Supplementary Note: Single and paired mutations in a nanobody directed at an HD domain-containing protein

The target was an HD domain-containing protein from Methanobrevibacter sp.; the chain shown may be one domain of it. HD domains are named for conserved histidine and aspartate residues that typically bind metal.

Target sequence: MNSVKIFNYVVNRYPKDIKTHAVRVADMCIKYGFDYMTVGLLHDIIEDTDTTLDELPEDIRIDIATLTRRSDETYFEYINRIKNNGSKRAITVKLCDINNHLNQKDTLKDSLKKRYLKAQGILNERTDINI

The binder was a nanobody, a single antibody domain that contacts its target mainly through three loops, CDR1, CDR2 and CDR3.

Starting nanobody sequence: QVQLVESGGGLVQAGGSLRLSCAASGFTVSNARMGWYRQAPGKEREFVAAIRLRTGYAYYADSVKGRFTISRDNAKNTVYLQMNSLKPEDTAVYYCAVRLFTVSPKGLGVFYWGQGTQVTVSS

Predicted complex (target, then binder):
């Protein structure tokens, strides 16, 4: 999928505030490659829009599904599922997402900061990831 | 079994207000997206507003921003749509919907729909 098609997904689907977060995560992911940037940009597309999984480019569908928290999961159940079952790309994108939240410390409640630091620790247990 | 029960529709003059309610049951409220869609006669169903149940983050169609407010009451498992400054073009059947994120990657993001409630705005 080319960059014009990805841009149209972001412009046409995301609410403005969600788009800002998505772009920041994509920016953190671009150093790992265009496909990492694409997954970073679209990681919330299922949760925050009406987009269905089959509308997405085939090569990212599994990672987007992995990154989408299930309705019956606690946050740490979700993080552990990503650690145990996620691809290298999905785990990397989730770490970028967590780091983006941690970088916004002026608006971040202490309880959320503790949650993100714990999640980061769990994901860093994945030994096949060179980050 | 997911159930969504809408209430609060009716007939109102232009400039008036209505408050729609959607009581939900049959799922654990943690990470779901609930909202309102509407369908006018001869038109396709369109998005109106949604709220993330976990965070309270609200989303609005451009046509209703500033006039409609979506909110949630997690204790009652209910979402509300406060509709102010109503216009004849807001006339539609309003459907409550919930999107649940199930385990299957091929079925992720399943929608469940209410029966709808009629809103009629007279000029």
């Amino acid at each position: 999928m080319n960059s014009v098609k990805i841009f149209n997904y972001v412009v046409n689907r995301y609410p403005k505030d969600i788009k800002t977060h998505a772009v920041r995560v994509a920016d953190m992911c671009i150093k790992y490659g265009f496909d990492y940037m694409t997954v970073g940009l679209l990681h919330d597309i299922i949760e925050d829009t009406d987009t269905t999984l089959d509308e997405l480019p085939e090569d990212i569908r599994i990672d987007i599904a992995t990154l989408t928290r299930r309705s019956d999961e606690t946050y740490f159940e979700y993080i552990n599922r990503i650690k145990n079952n996620g691809s290298k790309r999905a785990i990397t994108v989730k770490l970028c997402d967590i780091n983006n939240h941690l970088n916004q410390k002026d608006t971040l409640k202490d309880s959320l900061k503790k949650r993100y630091l714990k999640a980061q620790g769990i994901l860093n247990e994945r030994t096949d990831i060179n980050i | 079994q997911v159930q969504l029960v809408e209430s609060g529709g009716g007939l109102v003059q232009a400039g008036g207000s209505l408050r729609l309610s959607c009581a939900a049951s049959g799922f654990t409220v943690s990470n779901a997206r609930m909202g309102w869609y509407r369908q006018a006669p001869g038109k396709e169903r369109e998005f109106v507003a949604a709220i993330r149940l976990r965070t309270g983050y609200a989303y609005y169609a451009d046509s209703v921003k500033g006039r409609f407010t979506i909110s949630r009451d997690n204790a009652k498992n209910t979402v509300y749509l406060q509709m102010n400054s109503l216009k004849p073009e807001d006339t539609a059947v309003y459907y409550c919907a919930v999107r649940l994120f199930t385990v299957s990657p091929k079925g992720l993001g399943v929608f469940y729909w209410g029966q709808g409630t009629q809103v009629t705005v007279s000029s």

Residues in both chains are numbered sequentially along the sequences shown. All structures and binding outcomes described here were computed; none was measured in a laboratory.

In the starting model, the nanobody sat over a mixed surface of the target. One part was acidic (target Glu47, Asp48 and Asp50), one was greasy (target Ile46 and Ala65, with Ile18 further off), and one was a polar, basic loop (target Thr68 to Ser71). From CDR1, Asn31 hydrogen-bonded to the backbone of target Arg69, and Arg33 formed a salt bridge with target Asp50. From CDR2, Arg52 paired with target Glu47 and Asp48, while Tyr57 and Tyr59 reached target Ile18. CDR3 supplied Arg99, Phe101, Leu108 and Phe111. Each candidate below was compared with the parent sequence, meaning the best design up to that point.

1. The first candidate carried p.Phe111Arg, in CDR3. In the parent sequence, Phe111 rested against target Asp50. The candidate was expected to be a weaker binder, and the model did not settle on a reliable placement for Arg111. The parent sequence was retained. An arginine could in principle pair with an aspartate, but here the added charge apparently did not make up for the lost aromatic ring.

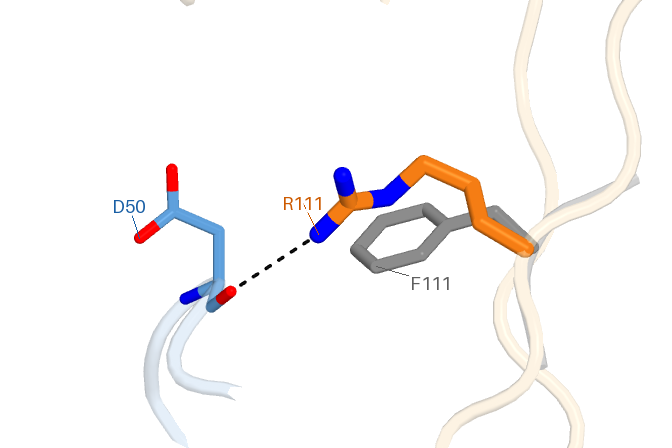
Close-up of p.Phe111Arg near target Asp50, with the old side chain in gray, the new one in orange and the target residue in blue. Here and below, any dashes link polar atoms that lie close in one sampled model; the discussion ignores those that don't recur across predictions.

2. Two CDR3 mutations were combined: p.Val103Gln and p.Leu108Val. Val103 made only slight contact with target Arg70, whereas Leu108 was buried against target Ile46, Ala65, Thr68 and Arg70. The pair was predicted to be strongly deleterious, and the parent sequence stood. No dependable interface was modelled. Valine is smaller than leucine and may have filled the greasy pocket less well, but the two effects cannot be separated here.

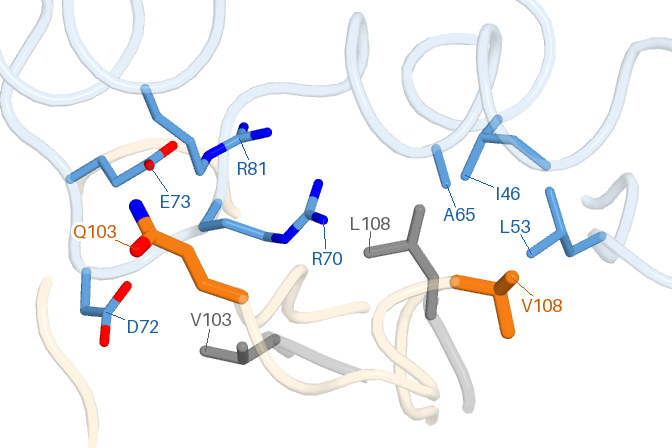
Close-up of p.Leu108Val and p.Val103Gln, laid onto the earlier design's pose, with target Ile46, Leu53, Ala65 and Arg70 among the residues drawn.

3. The next candidate joined p.Tyr57His in CDR2 to p.Lys106Arg in CDR3. Tyr57 hydrogen-bonded to target Asp17 and lay against target Ile18; Lys106 had no lasting contact with the target. The candidate was expected to be a much weaker binder, so neither mutation was carried forward. Its binding mode was too uncertain to assign new contacts. Histidine is more polar than tyrosine and may suit Ile18 less well, although the lysine-to-arginine change, which conserves charge, could also have contributed.

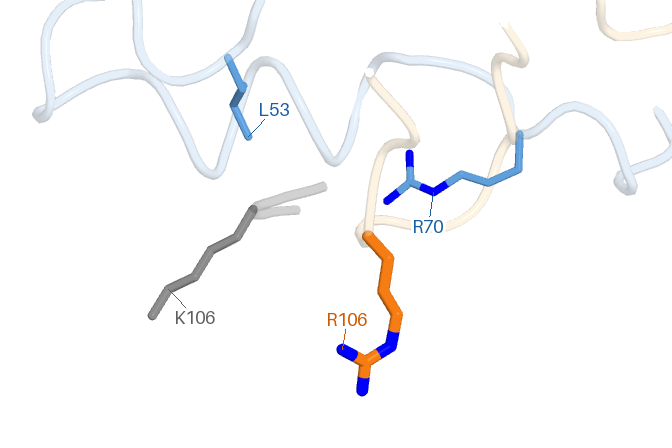
Close-up of p.Lys106Arg, laid onto the earlier design's pose, with target Leu53 and Arg70 drawn.

4. p.Phe101Ala truncated a central CDR3 side chain. Phe101 covered target Ile46, Glu47 and Arg70, while its backbone hydrogen-bonded to target Ser71. A strongly deleterious effect was predicted, and the parent sequence was unchanged. The model gave no trustworthy position for Ala101. Alanine keeps a backbone but lacks the large aromatic surface, and the loss of that surface is the likeliest reason.

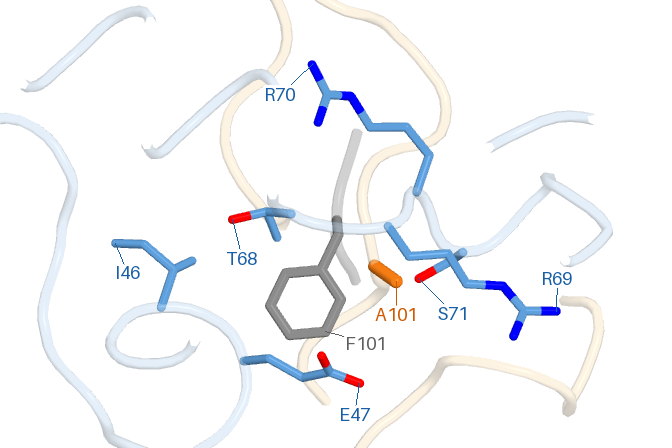
Close-up of p.Phe101Ala, laid onto the earlier design's pose, with target Ile46, Glu47, Thr68, Arg69, Arg70 and Ser71 drawn.

5. p.Tyr57Asn in CDR2 was tested together with p.Leu108Pro in CDR3. As before, Tyr57 touched target Asp17 and Ile18, and Leu108 occupied the pocket lined by target Ile46, Ala65, Thr68 and Arg70. Much weaker binding was expected, and the parent sequence remained in place. Neither new residue could be placed with confidence. Proline is rigid and may have disturbed the loop, while asparagine offers little greasy surface; the pairing leaves their shares unresolved.

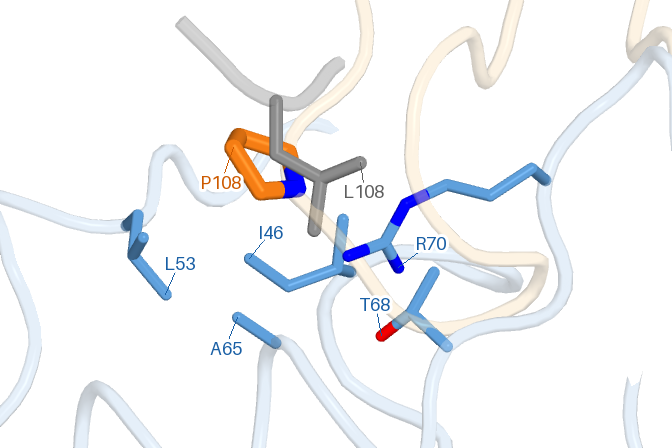
Close-up of p.Leu108Pro, laid onto the earlier design's pose, with target Ile46, Leu53, Ala65, Thr68 and Arg70 drawn.

6. p.Val103His changed a CDR3 residue that only grazed target Arg70. Despite that modest contact, the mutation was predicted to be strongly deleterious and was not kept. The predicted complex lost its certainty, so no new contact can be cited. The slight contact of Val103 does not explain so large an effect; a polar ring may simply have been poorly tolerated at this point in the loop.

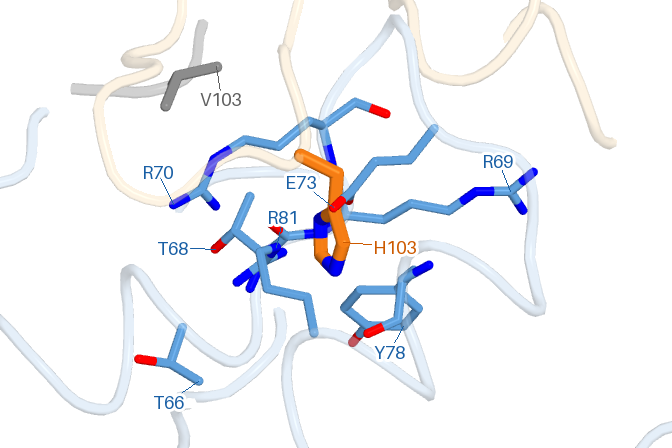
Close-up of p.Val103His, laid onto the earlier design's pose, with target Thr68, Arg69, Arg70, Glu73 and Arg81 among the residues drawn.

7. p.Phe111Tyr returned to the CDR3 position beside target Asp50, where Phe111 made contact through its ring alone. This candidate was expected to be a stronger binder, and Tyr111 was carried into the parent sequence. The new side chain hydrogen-bonded to Asp50. Tyrosine keeps the aromatic ring and adds a hydroxyl group, which probably suited the acidic neighbour better than a purely greasy ring.

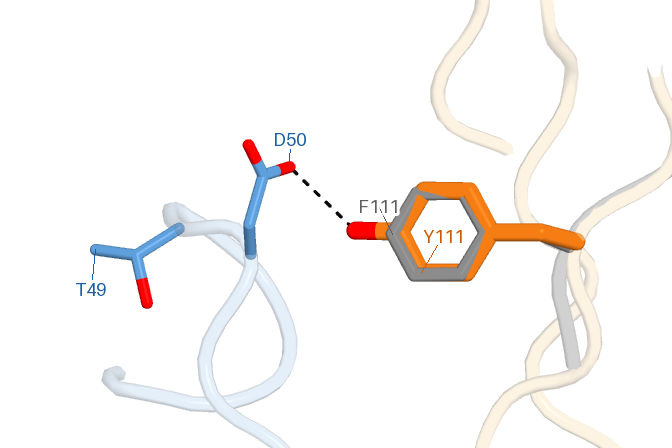
Close-up of p.Phe111Tyr with target Thr49 and Asp50 drawn.

8. p.Leu108Gly removed the whole side chain that CDR3 had placed among target Ile46, Ala65, Thr68 and Arg70. It was predicted to be strongly deleterious, and the parent sequence, now with Tyr111, was kept. The interface was no longer modelled with confidence. Here the position was tested alone: glycine cannot fill a greasy pocket, and it also makes a loop more flexible, so either effect may have mattered.

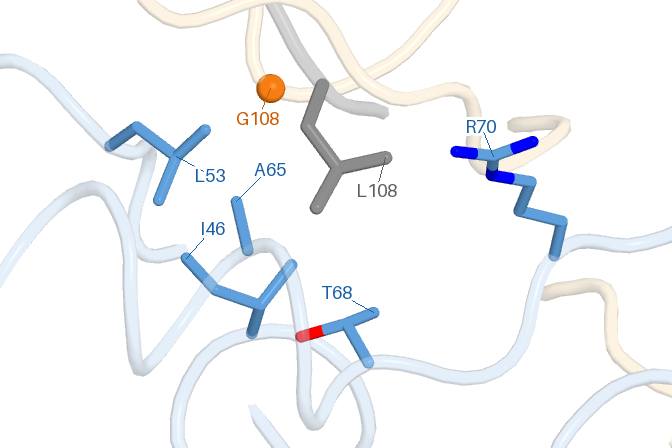
Close-up of p.Leu108Gly with target Ile46, Leu53, Ala65, Thr68 and Arg70 drawn.

9. p.Tyr59Val altered a CDR2 residue that lay against target Pro15 and Asp48 and hydrogen-bonded to Asp48. The mutation was predicted to be neutral, and Tyr59 was retained. Val59 still touched Pro15 but lost the hydrogen bond, while the binder's Arg33 and Arg52 both came into contact with Asp48. Those two positively charged neighbours may have compensated for the missing tyrosine.

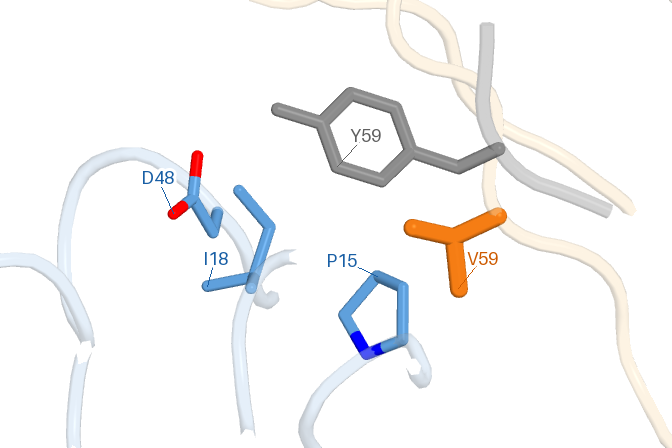
Close-up of p.Tyr59Val with target Pro15, Ile18 and Asp48 drawn.

10. p.Tyr57Leu replaced the CDR2 tyrosine that hydrogen-bonded to target Asp17 and rested on Asp17 and Ile18. Binding was expected to be about the same, so the parent sequence did not change. Leu57 kept its contact with Ile18 and gave up Asp17. Elsewhere, the binder's Arg33 touched target Asp48, Arg54 touched target Arg69, and Tyr59 touched Ile18. A greasy side chain apparently sufficed against isoleucine, which suggests that the Asp17 hydrogen bond added little.

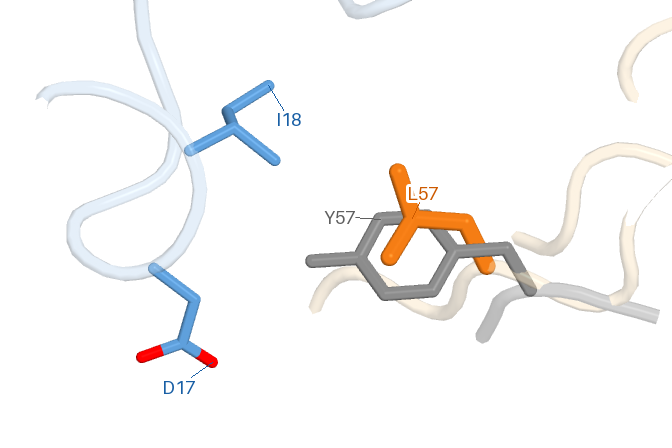
Close-up of p.Tyr57Leu with target Asp17 and Ile18 drawn.

11. p.Arg52Asn in CDR2 was paired with p.Ser104Thr in CDR3. Arg52 formed salt bridges with target Glu47 and Asp48; Ser104 had no lasting contact. The combination was predicted to be beneficial, and both mutations entered the parent sequence. Asn52 hydrogen-bonded to Glu47, and the binder's Arg54 now formed a salt bridge with Glu47 and no longer sat near the like-charged target Arg115. Removing one arginine may have let its neighbour use the acidic residue. Thr104 still touched nothing steadily, but its contribution was not tested separately.

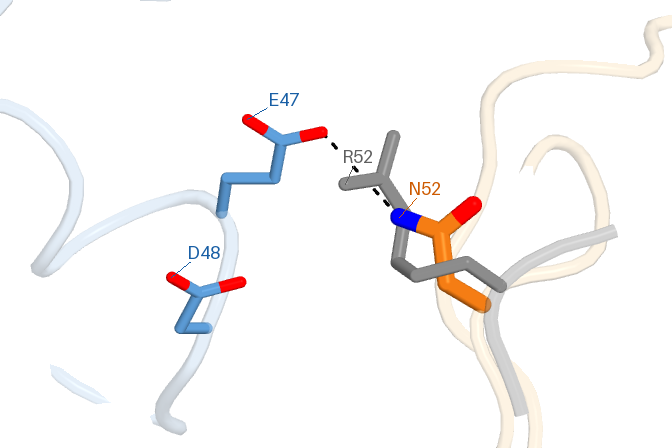
Close-up of p.Arg52Asn with target Glu47 and Asp48 drawn.

12. The next pair was p.Tyr57Arg in CDR2 and p.Arg99Asn in CDR3. Tyr57 hydrogen-bonded to target Asp17 and lay on Ile18, while the Arg99 side chain hydrogen-bonded to the backbone of target Ile46, Thr49 and Thr51. The candidate was expected to be a weaker binder, and neither change was adopted. The nanobody shifted to a different pose, in which Asn99 met target Phe34 and Thr38 and Arg57 had no steady partner. The shorter asparagine may have been unable to hold the original backbone contacts, though Arg57 could also have contributed.

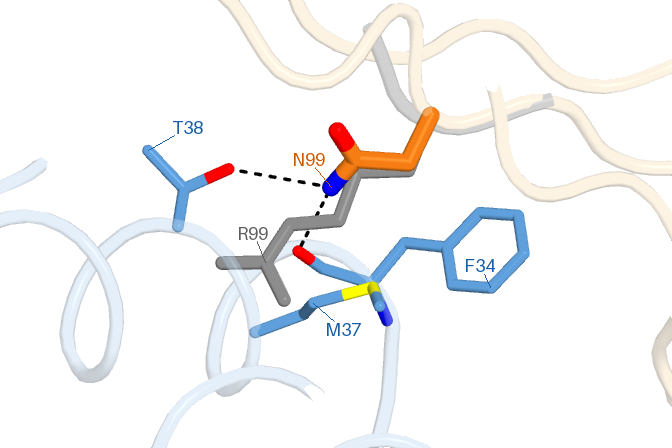
Close-up of p.Arg99Asn, with the old binder laid onto the new pose and target Phe34, Met37 and Thr38 drawn.

13. p.Arg99Leu tested the same CDR3 arginine, and its hydrogen bonds to the backbone of target Ile46, Thr49 and Thr51, on its own. The prediction was strongly deleterious, and Arg99 stayed. The pose again changed, with Leu99 against target Phe34 and Met37. Leucine cannot form side-chain hydrogen bonds, so the loss of those bonds is a plausible cause.

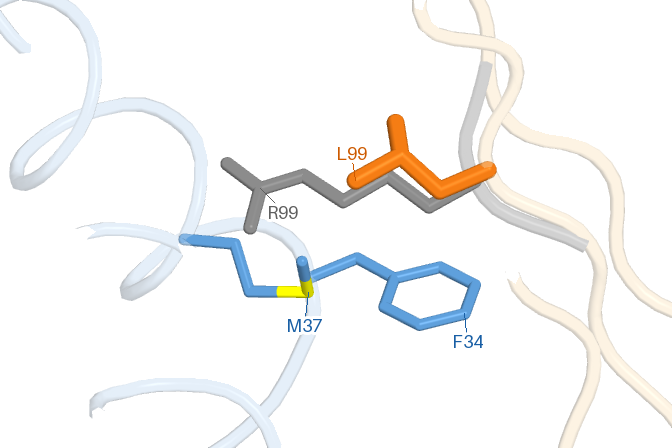
Close-up of p.Arg99Leu, with the old binder laid onto the new pose and target Phe34 and Met37 drawn.

14. p.Thr102Ile affected a CDR3 residue with no lasting target contact. The candidate was nevertheless expected to be a stronger binder, and Ile102 joined the parent sequence. Ile102 also made no steady contact; the one recorded gain was the binder's Arg54 resting against target Arg69. That does not clearly account for the improvement. An indirect effect on the loop is possible but was not shown.

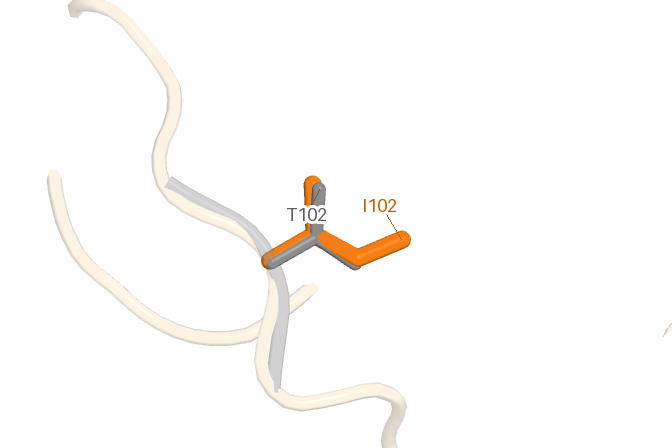
Close-up of p.Thr102Ile, with no target residue close enough to be drawn.

15. p.Ser30Phe and p.Asn31Tyr together enlarged CDR1. Ser30 came only marginally near target Ser71 and Glu73; the Asn31 side chain hydrogen-bonded to the backbone of target Arg69, and its own backbone hydrogen-bonded to Ser71. The pair was predicted to be strongly deleterious, and the parent sequence was kept. Yet the contacts multiplied: Phe30 reached target Asp72, Glu73 and Thr74, and Tyr31 kept both earlier hydrogen bonds while covering Glu47, Arg69 and Ser71. Arg54 lost its contact with Arg69. The listed contacts do not explain the drop; crowding by two bulky rings is one possibility.

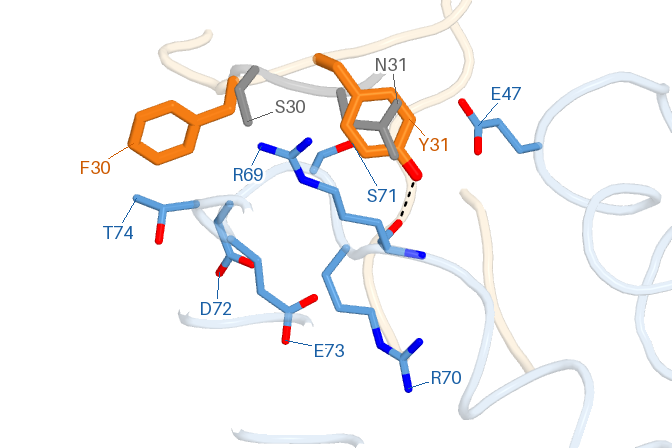
Close-up of p.Asn31Tyr and p.Ser30Phe with target Glu47, Arg69, Arg70, Ser71, Asp72, Glu73 and Thr74 drawn.

The best design was therefore the parent sequence after candidate 14, carrying p.Arg52Asn, p.Thr102Ile, p.Ser104Thr and p.Phe111Tyr. It was expected to be a far stronger binder than the starting nanobody, and its interface was modelled with confidence.

Final nanobody sequence: QVQLVESGGGLVQAGGSLRLSCAASGFTVSNARMGWYRQAPGKEREFVAAINLRTGYAYYADSVKGRFTISRDNAKNTVYLQMNSLKPEDTAVYYCAVRLFIVTPKGLGVYYWGQGTQVTVSS

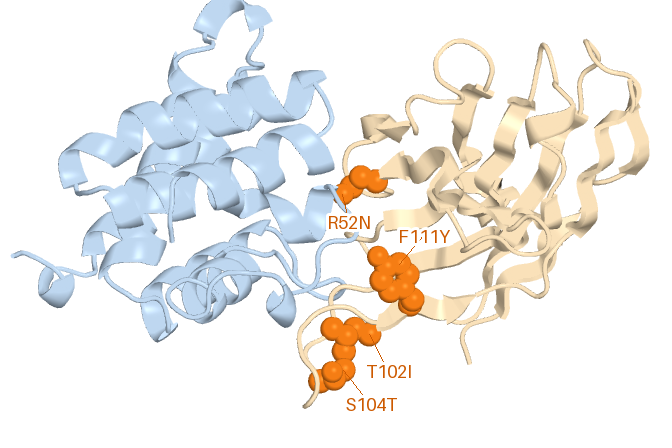
The whole final complex, with the target in pale blue, the binder in pale orange and the side chains that differ from the start shown as orange spheres.

Taken together, the predictions favored a binder that matched each part of this surface with a different chemistry. Against the greasy pocket around target Ile46 and Ala65, they favored leucine at 108 and a large aromatic at 101; glycine at 108 and alanine at 101 each fared badly alone, and valine and proline at 108 failed only in pairs. At 99, arginine appeared important for reaching the target backbone, since leucine alone was strongly unfavorable and asparagine was unfavorable alongside another change. Beside target Asp50, tyrosine at 111 was preferred to phenylalanine, and arginine was worse than either.

Near target Glu47, asparagine at 52 with arginine at 54 was a favorable arrangement, although threonine at 104 arrived in the same step. CDR2 was more forgiving at its edge: leucine at 57 and valine at 59 were each roughly neutral, while polar or charged replacements at 57 appeared only in losing pairs. Valine at 103 was best left alone, and bulky aromatics at 30 and 31 together were best avoided. Isoleucine at 102 was favored for reasons the contacts leave open. More contacts did not always mean stronger predicted binding.